# Editing a nanobody against a Dyella general stress protein

The surface this nanobody covers combines a helical stretch bearing exposed leucine and tryptophan side chains, several neighboring strands and loops, and a cluster of positive charges. It belongs to a general stress protein from Dyella with an FMN-binding split barrel domain. Every structure and every effect on binding described here is computed, not measured.

Target sequence: MTPHQYLEQARAIVANCELCFVLTPNDGEVNARVVQHLKVDDDLSVQFMTSRKTRKIRELTRAGSLSLTFLDEPGRSYVTLGGDAMVSDDPAVKEALWRETLRLWFPEGPHHPDVVAVTCRPRWIELWSLRRGIAPEPKGLNSIRLVQGSHGWETTVTSPPDAGEVHLLEPADVAETPSD

Starting nanobody: QVQLQESGGGTVQPGGSLKLSCSAAPELFSRLLSSGWFRQAPGQEREFVAGIRSSDGSTYYADSVKGRFTISRDNAMNAVYLQMNSVKAEDTAVYYCAALEPLDYDSPGGGIYYWGQGTQVTVSS

The predicted pose of the binder on its target:
Amino acid sequence: MTPHQYLEQARAIVANCELCFVLTPNDGEVNARVVQHLKVDDDLSVQFMTSRKTRKIRELTRAGSLSLTFLDEPGRSYVTLGGDAMVSDDPAVKEALWRETLRLWFPEGPHHPDVVAVTCRPRWIELWSLRRGIAPEPKGLNSIRLVQGSHGWETTVTSPPDAGEVHLLEPADVAETPSD
Amino acid sequence: QVQLQESGGGTVQPGGSLKLSCSAAPELFSRLLSSGWFRQAPGQEREFVAGIRSSDGSTYYADSVKGRFTISRDNAMNAVYLQMNSVKAEDTAVYYCAALEPLDYDSPGGGIYYWGQGTQVTVSS
């Protein structure tokens, strides 16, 4: 399967999802919450609308990035993607994304100053799907990863063929920190 | 499985009144952030009519219905109502009850939307 064919499969998986998790960096940790994605472009750029006053906007603005994850449980499939975050309050951008159902969240409408549009432009896309036969060797435990290269999307492997040494944390290592 | 049930549609003369009802199971109703009414005339997109917040009862109306329609909520009956007064021919549409269940506090713009199957309102002489 070519990178473009994988991209089309990822779009098809995302099209089966009504909601996604938005993942934002926070000092070496990740915070997550759910949004309704409103637009998905051919390159899997994703747009949603939210309030500028939320924690997710502060975190993704500080990082300049976010990740989204899409679970298609009936299809036994998922897509995760991440890249550049762009926040816009441009009236034309907000009008183009607006759905009247959003009035249940934002009763004042798309032009309220708290309402912003967020775009995630992916630098990487990761997909896995039993139903679509995208469960790569070795042993279906890997996923397909697409990464932006100099000549477009490139396919890569999420795990190397030769597993590296694993350093296990022992309870004593964690517990040796002095309380005083 | 139908989560919201509309009733009260029918034919009404211009200038008349009609009351629409929307009921939900008690457990769903208790989890809603907001609920409201949308309408769709043939060949048109669904448009917002009225909404009500569960927390403080604040109400919101489309400009085309302000002063004529009133939305209300009855927690004992697990229902939302749309009182339509001074109806006009332009109010002819299928009316849909809609509701929003939030998933968490950092989710504005997301959540689970529920829809009724719609009830027809026809304004004709």

Numbering is sequential along each chain, with no antibody scheme applied. At the start, all three binding loops (CDR1, CDR2 and CDR3) and several framework aromatics gather around target residues Glu100 to Pro107. CDR3 also reaches the target's strands, and its Asp106 pairs with the target's Arg33, Arg55 and Lys56. All edits are to the binder, each trial building on the best design so far.

## Trial 1

Changing leucine 33 to phenylalanine, serine 34 to alanine and proline 108 to alanine is computed to be favorable. In CDR1, Phe33 keeps the contact with target Trp105, while Ala34 trades a hydrogen bond to target Leu104's backbone for nonpolar contact. In CDR3, Ala108 retains the target's Thr50 and Trp105 but releases Ser51, Thr54 and Phe106. No single edit can be credited, and all three carry forward.

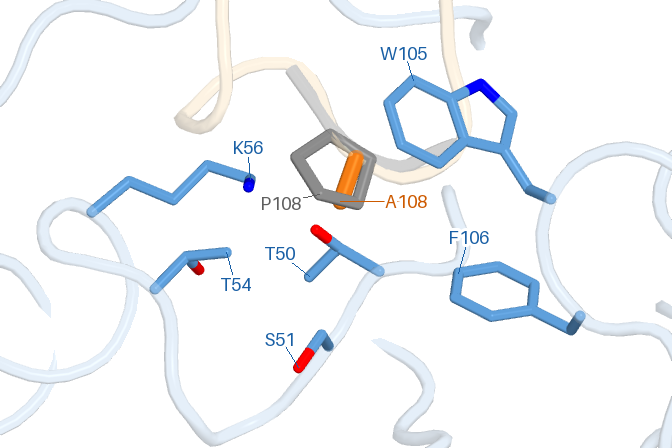
Proline 108 to alanine near target Thr50, Trp105 and Phe106, with the old side chain gray, the new one orange and target residues blue. Dashes in these pictures mark polar contacts in a single prediction; some don't hold up in repeat predictions, and the text doesn't count them.

## Trial 2

Phenylalanine 33 to tryptophan, with serine 35 to lysine, is computed to be unfavorable. Position 33 still meets target Trp105, and position 35 still only grazes target Leu104. The larger side chains find no new partners, while binder Arg53 loses its hydrogen bond to target Trp105's backbone and binder Asp106 its salt bridge to target Lys56. Neither edit is kept.

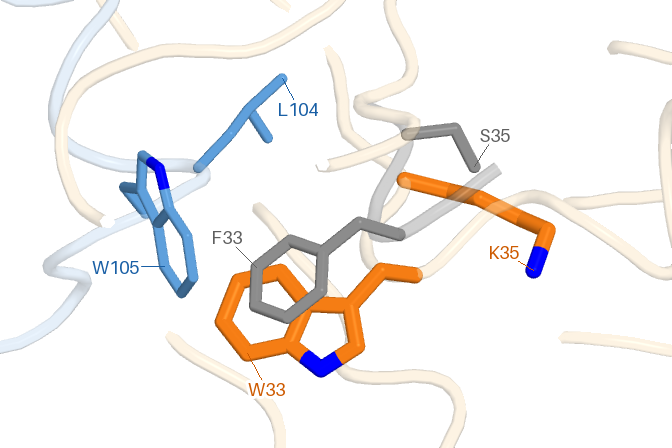
Phenylalanine 33 to tryptophan and serine 35 to lysine, with target Leu104 and Trp105.

## Trial 3

Leucine 103 to phenylalanine, alone in CDR3, is computed to be favorable. The leucine touches target Val34, whereas the ring reaches Leu19 as well, probably covering this hydrophobic patch more fully. The gain comes despite losing two polar contacts, including binder Asp106's salt bridge to target Lys56. Phe103 joins the best design so far.

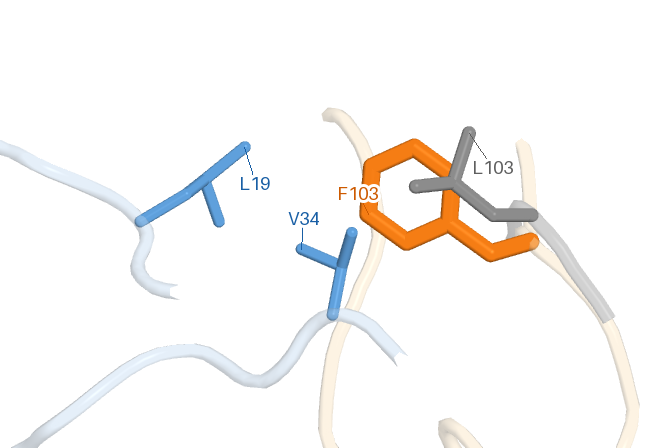
Leucine 103 to phenylalanine beside target Leu19 and Val34.

## Trial 4

For glycine 110 to arginine, the computed effect is strongly unfavorable. The glycine's backbone hydrogen-bonds to target Trp105. Arginine gives that up for a salt bridge with the target's Glu18 and contacts with Leu19, Val34, Val35 and Gln36, while binder Asp106 loses its hold on target Arg55. Accommodating a long side chain here seems to disturb the rest of CDR3, so glycine stays.

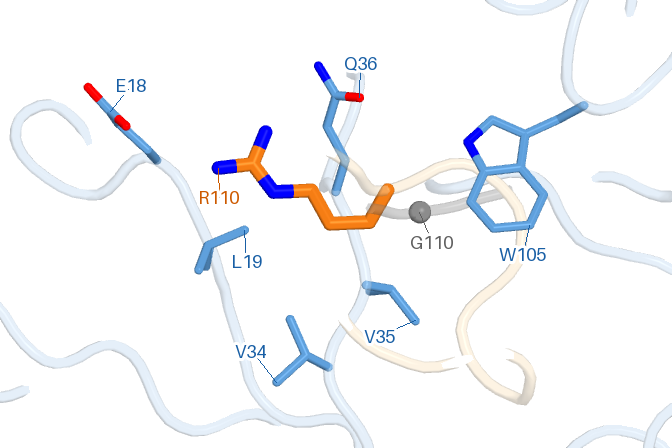
Glycine 110 to arginine among target Glu18, Leu19, Val34, Gln36 and Trp105.

## Trial 5

Serine 54 to asparagine in CDR2 and aspartate 104 to serine in CDR3 are together computed to be favorable. Neither position touches the target consistently, before or after, so the contacts do not explain the gain. Both edits pass into the best design so far.

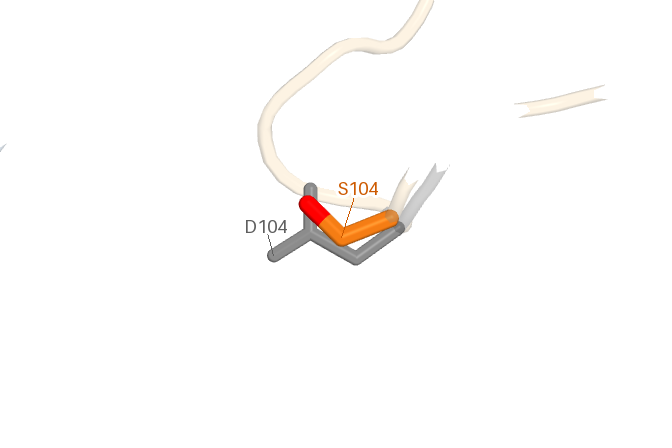
Aspartate 104 to serine, with no target residue close enough to draw.

## Trial 6

Returning phenylalanine 103 to leucine while changing tyrosine 113 to valine is computed to be unfavorable. This time leucine reaches both Leu19 and Val34 on the target. At CDR3 position 113, however, tyrosine spans the target's Gln36, Thr101 and Leu104, and valine keeps only Leu104. Losing either ring could contribute, as could shifts in CDR3's polar contacts. The pair is dropped.

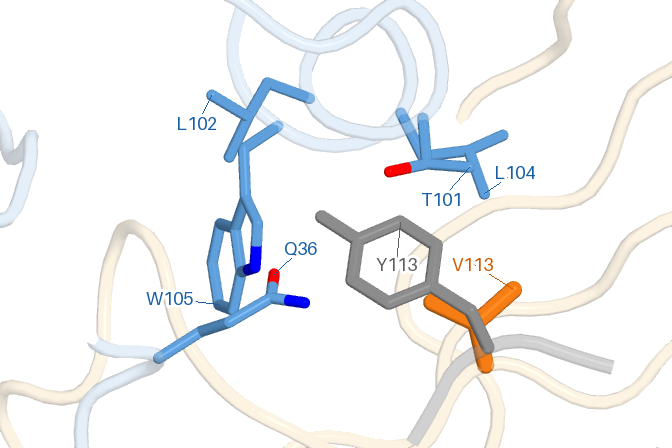
Tyrosine 113 to valine near target Gln36, Thr101, Leu104 and Trp105.

## Trial 7

Alanine 34 to threonine is computed to be unfavorable. Threonine keeps the contact with target Leu104 and adds a hydrogen bond to its backbone. Elsewhere, new contacts form with target Glu108, but binder Arg53 and Ala108 lose their hydrogen bonds to target Trp105 and Thr50, respectively. The branched side chain may nudge the binder out of register, and alanine remains.

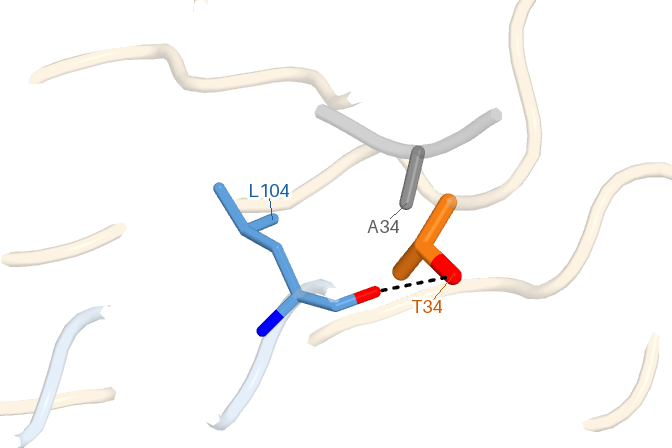
Alanine 34 to threonine against target Leu104.

## Trial 8

With serine 35 to glycine and tyrosine 105 to phenylalanine, the computed effect is essentially neutral. Position 35 remains at the fringe of target Leu104. In CDR3, tyrosine brushes the target's Thr54 and Trp105, and phenylalanine only Thr54. Neither lost hydroxyl appears important, and the best design so far is unchanged.

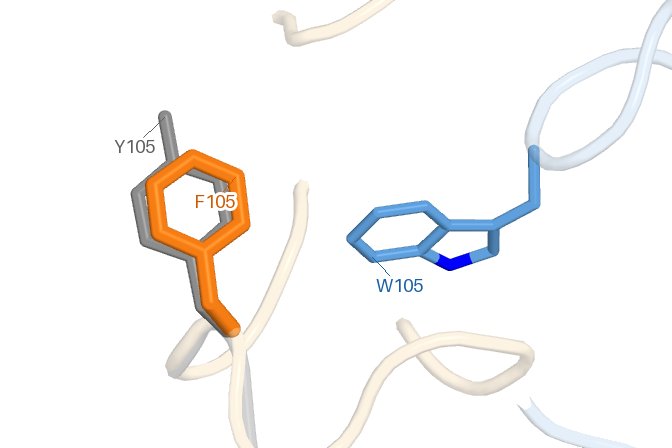
Tyrosine 105 to phenylalanine near target Trp105.

## Trial 9

The pairing of phenylalanine 103 to leucine with tyrosine 105 to lysine is computed to be unfavorable. Leu103 keeps target Val34 but loses Leu19, and Lys105 merely skims target Thr54. Undoing trial 3 plausibly accounts for some of the cost, though a lysine near the target's positive cluster may add to it. Both are discarded.

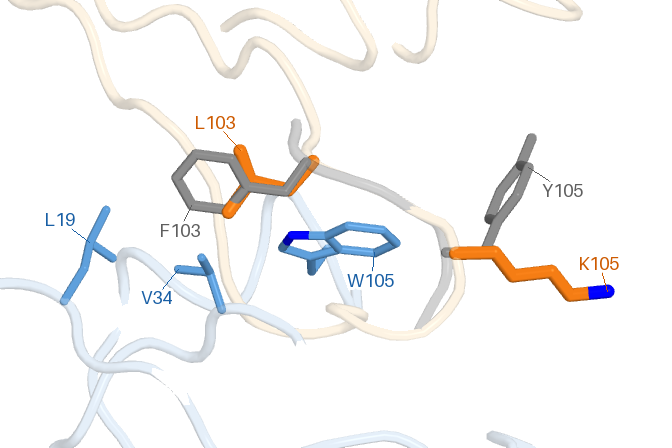
Phenylalanine 103 to leucine and tyrosine 105 to lysine, with target Leu19, Val34 and Trp105.

## Trial 10

Three edits, tyrosine 60 to phenylalanine, leucine 100 to phenylalanine and tyrosine 113 to phenylalanine, are computed to be strongly unfavorable. In CDR2, Phe60 keeps target Pro107 and adds Arg103. In CDR3, Phe100 meets the target's Leu104 and Trp105 just as leucine does, while Phe113 loses target Gln36. Such modest changes hardly explain so large a drop, though crowding at position 100 is conceivable. None is kept.

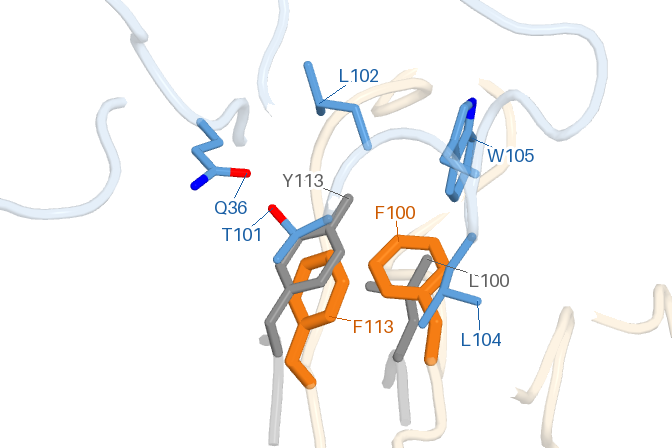
Tyrosine 113 to phenylalanine and leucine 100 to phenylalanine, with target Gln36, Thr101, Leu104 and Trp105.

## Trial 11

Phenylalanine 33 to leucine plus phenylalanine 103 to proline gives a computed result that is strongly unfavorable. Leu33 still lies against target Trp105, but Pro103 holds only target Val34 and loses Leu19. Proline also restricts the backbone, which may suit this part of CDR3 poorly. The two effects cannot be separated, and both phenylalanines stay.

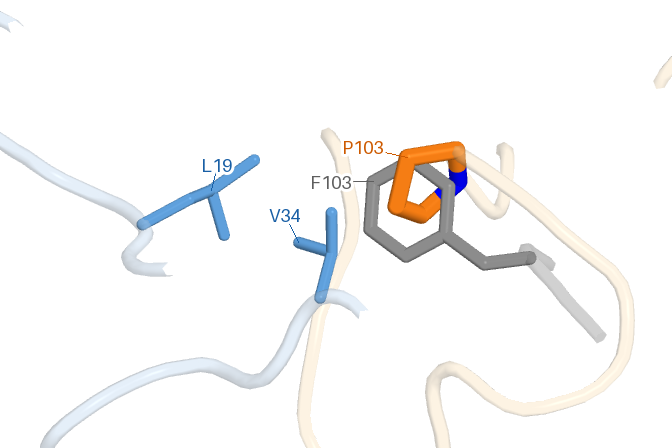
Phenylalanine 103 to proline beside target Leu19 and Val34.

## Trial 12

Changing aspartate 106 to glutamine, serine 107 to threonine and alanine 108 to arginine is computed to be strongly unfavorable. The aspartate forms salt bridges with the target's Arg33 and Arg55 and hydrogen bonds with the backbone of Arg55 and Lys56, whereas neutral glutamine makes no lasting contact. Thr107 loses serine's hydrogen bond to target Val34's backbone. Arg108 engages the target's Trp105 and Phe106 but releases Thr50. Dismantling this polar network is the likely cost, and all three are rejected.

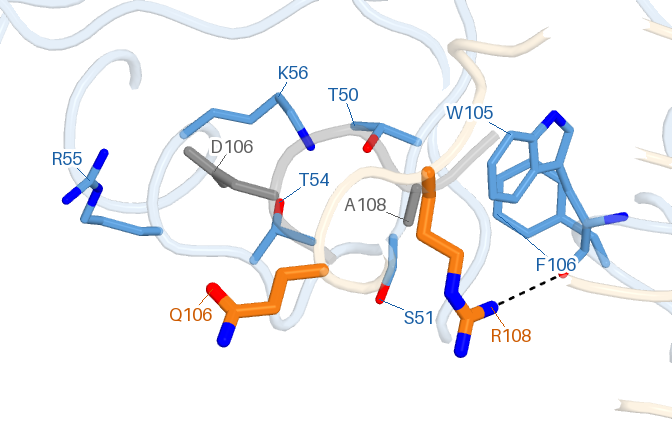
Alanine 108 to arginine and aspartate 106 to glutamine, with target Thr50, Arg55, Lys56, Trp105 and Phe106.

## Trial 13

Together, phenylalanine 33 to tyrosine and serine 107 to isoleucine are computed to be strongly unfavorable. Tyr33 preserves the contact with target Trp105. Ile107 leans on that tryptophan too, but has no hydroxyl to bond to target Val34. Since threonine also loses this bond, serine's small size may matter along with its hydroxyl. Neither edit goes forward.

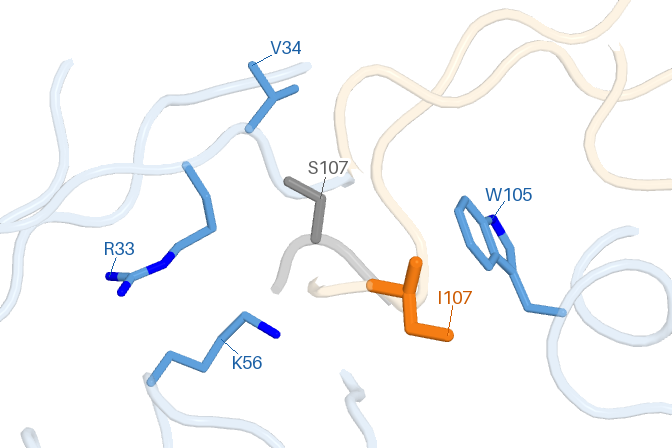
Serine 107 to isoleucine among target Arg33, Val34, Lys56 and Trp105.

## Trial 14

The computed outcome for aspartate 106 to glutamate with serine 107 to leucine is strongly unfavorable. Glutamate keeps the negative charge yet loses the salt bridges and hydrogen bonds, only brushing the target's Thr54 and Lys56. Leu107 exchanges the bond to target Val34 for contact with Arg33. Charge alone seems insufficient, although the leucine may be what displaces the glutamate. Both are set aside.

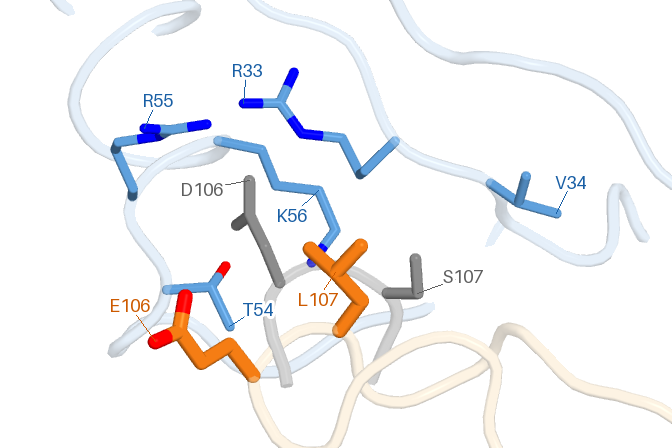
Aspartate 106 to glutamate and serine 107 to leucine, with target Arg33, Val34, Arg55 and Lys56.

## Trial 15

On its own, tyrosine 105 to valine is computed to be unfavorable. Only a glancing contact with target Trp105 disappears, and phenylalanine loses that too without penalty in trial 8, so the contacts offer little explanation. An aromatic ring here may help support CDR3's shape. Tyrosine is retained.

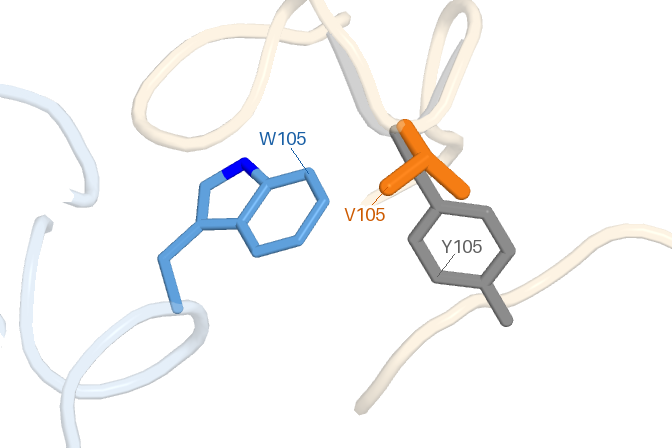
Tyrosine 105 to valine near target Trp105.

## Trial 16

Tyrosine 60 to valine, combined with tyrosine 113 to arginine, is computed to be strongly unfavorable. The variant has no reliably predicted placement on the target, so its contacts cannot be read. It removes one ring from target Pro107 and another from the target's Gln36, Thr101 and Leu104, perhaps undermining both flanks of the interface. Both tyrosines stay.

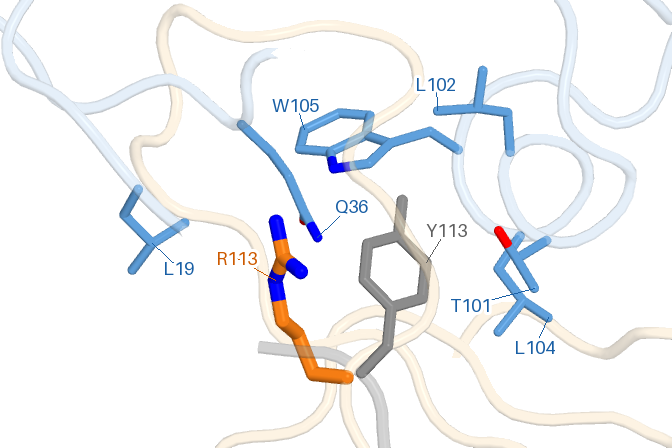
Tyrosine 113 to arginine, laid onto the earlier design's pose, near target Gln36, Thr101, Leu104 and Trp105.

## Trial 17

As a set, arginine 53 to glycine, leucine 100 to phenylalanine and glycine 111 to alanine are computed to be strongly unfavorable. Gly53 forfeits CDR2's hydrogen bond to target Trp105's backbone. Phe100 keeps leucine's partners, and Ala111 now touches target Trp105, but binder Ala34 loses target Leu104. Phe100 appears in two large setbacks, which is suggestive but does not isolate it. The set is dropped.

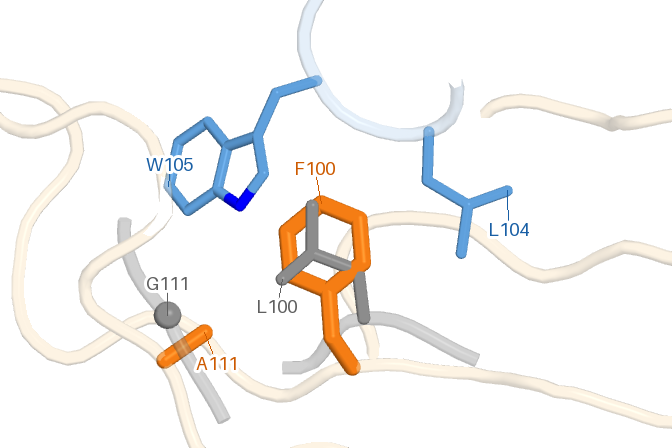
Leucine 100 to phenylalanine and glycine 111 to alanine, with target Leu104 and Trp105.

## Trial 18

Serine 35 to lysine, tyrosine 60 to tryptophan and glycine 111 to arginine are jointly computed to be unfavorable. Lys35 stays peripheral. Trp60 keeps target Pro107, adds Leu104 and hydrogen-bonds to Arg103's backbone, while Arg111 gains a salt bridge to target Glu18. Yet binder Phe33 and Arg53 both lose target Trp105, suggesting that the new contacts come at the expense of central ones. None is adopted.

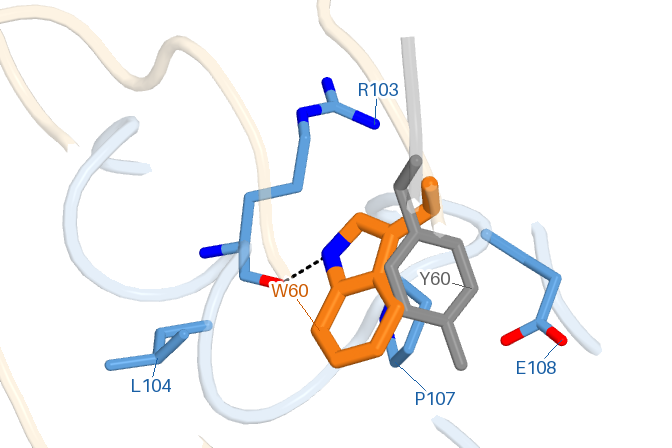
Tyrosine 60 to tryptophan beside target Arg103, Leu104, Pro107 and Glu108.

## The final design

The best design overall comes from trial 5 and carries Phe33, Ala34, Asn54, Phe103, Ser104 and Ala108. Its interface is confidently modelled, and its predicted binding is much more favorable than the starting design's.

Final nanobody: QVQLQESGGGTVQPGGSLKLSCSAAPELFSRLFASGWFRQAPGQEREFVAGIRNSDGSTYYADSVKGRFTISRDNAMNAVYLQMNSVKAEDTAVYYCAALEPFSYDSAGGGIYYWGQGTQVTVSS

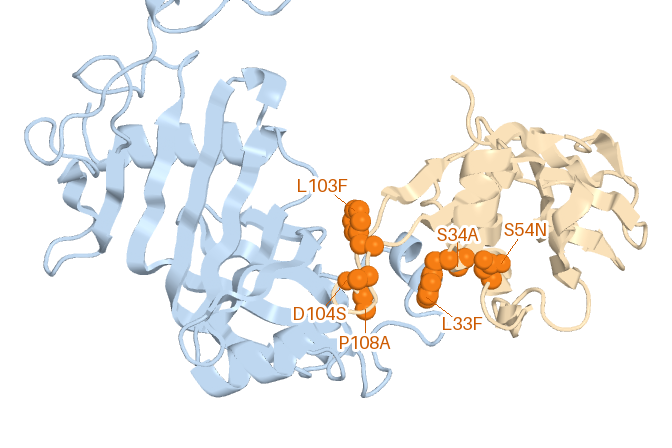
The final complex, with the target pale blue, the binder pale orange and side chains that differ from the start as orange spheres.

## What this target wants

The predictions favor a close hydrophobic fit around the target's Thr101, Leu104 and Trp105, supplied by binder Phe33, a small Ala34, Phe38, Leu100, Ala108, Tyr113 and Trp115. Binder Phe48 and Tyr60 extend the cover to target Arg103 and Pro107, while Arg53 and Gly110 hydrogen-bond to target Trp105. The clearest single gain is phenylalanine at binder position 103, over the target's Leu19 and Val34.

On the polar side, they favor a short acid, binder Asp106, facing the target's Arg33 and Arg55, with a small hydroxyl, Ser107, bonding to target Val34's backbone. These two are only ever edited in combination, so their separate shares remain uncertain.

The predictions argue against arginine at binder position 110, threonine at 34 and valine at 105 and, more tentatively, against extra bulk at 100 or 107 and replacing the tyrosines at 60 and 113. New salt bridges and hydrogen bonds are not expected to help when they displace the contacts already holding the nanobody in place.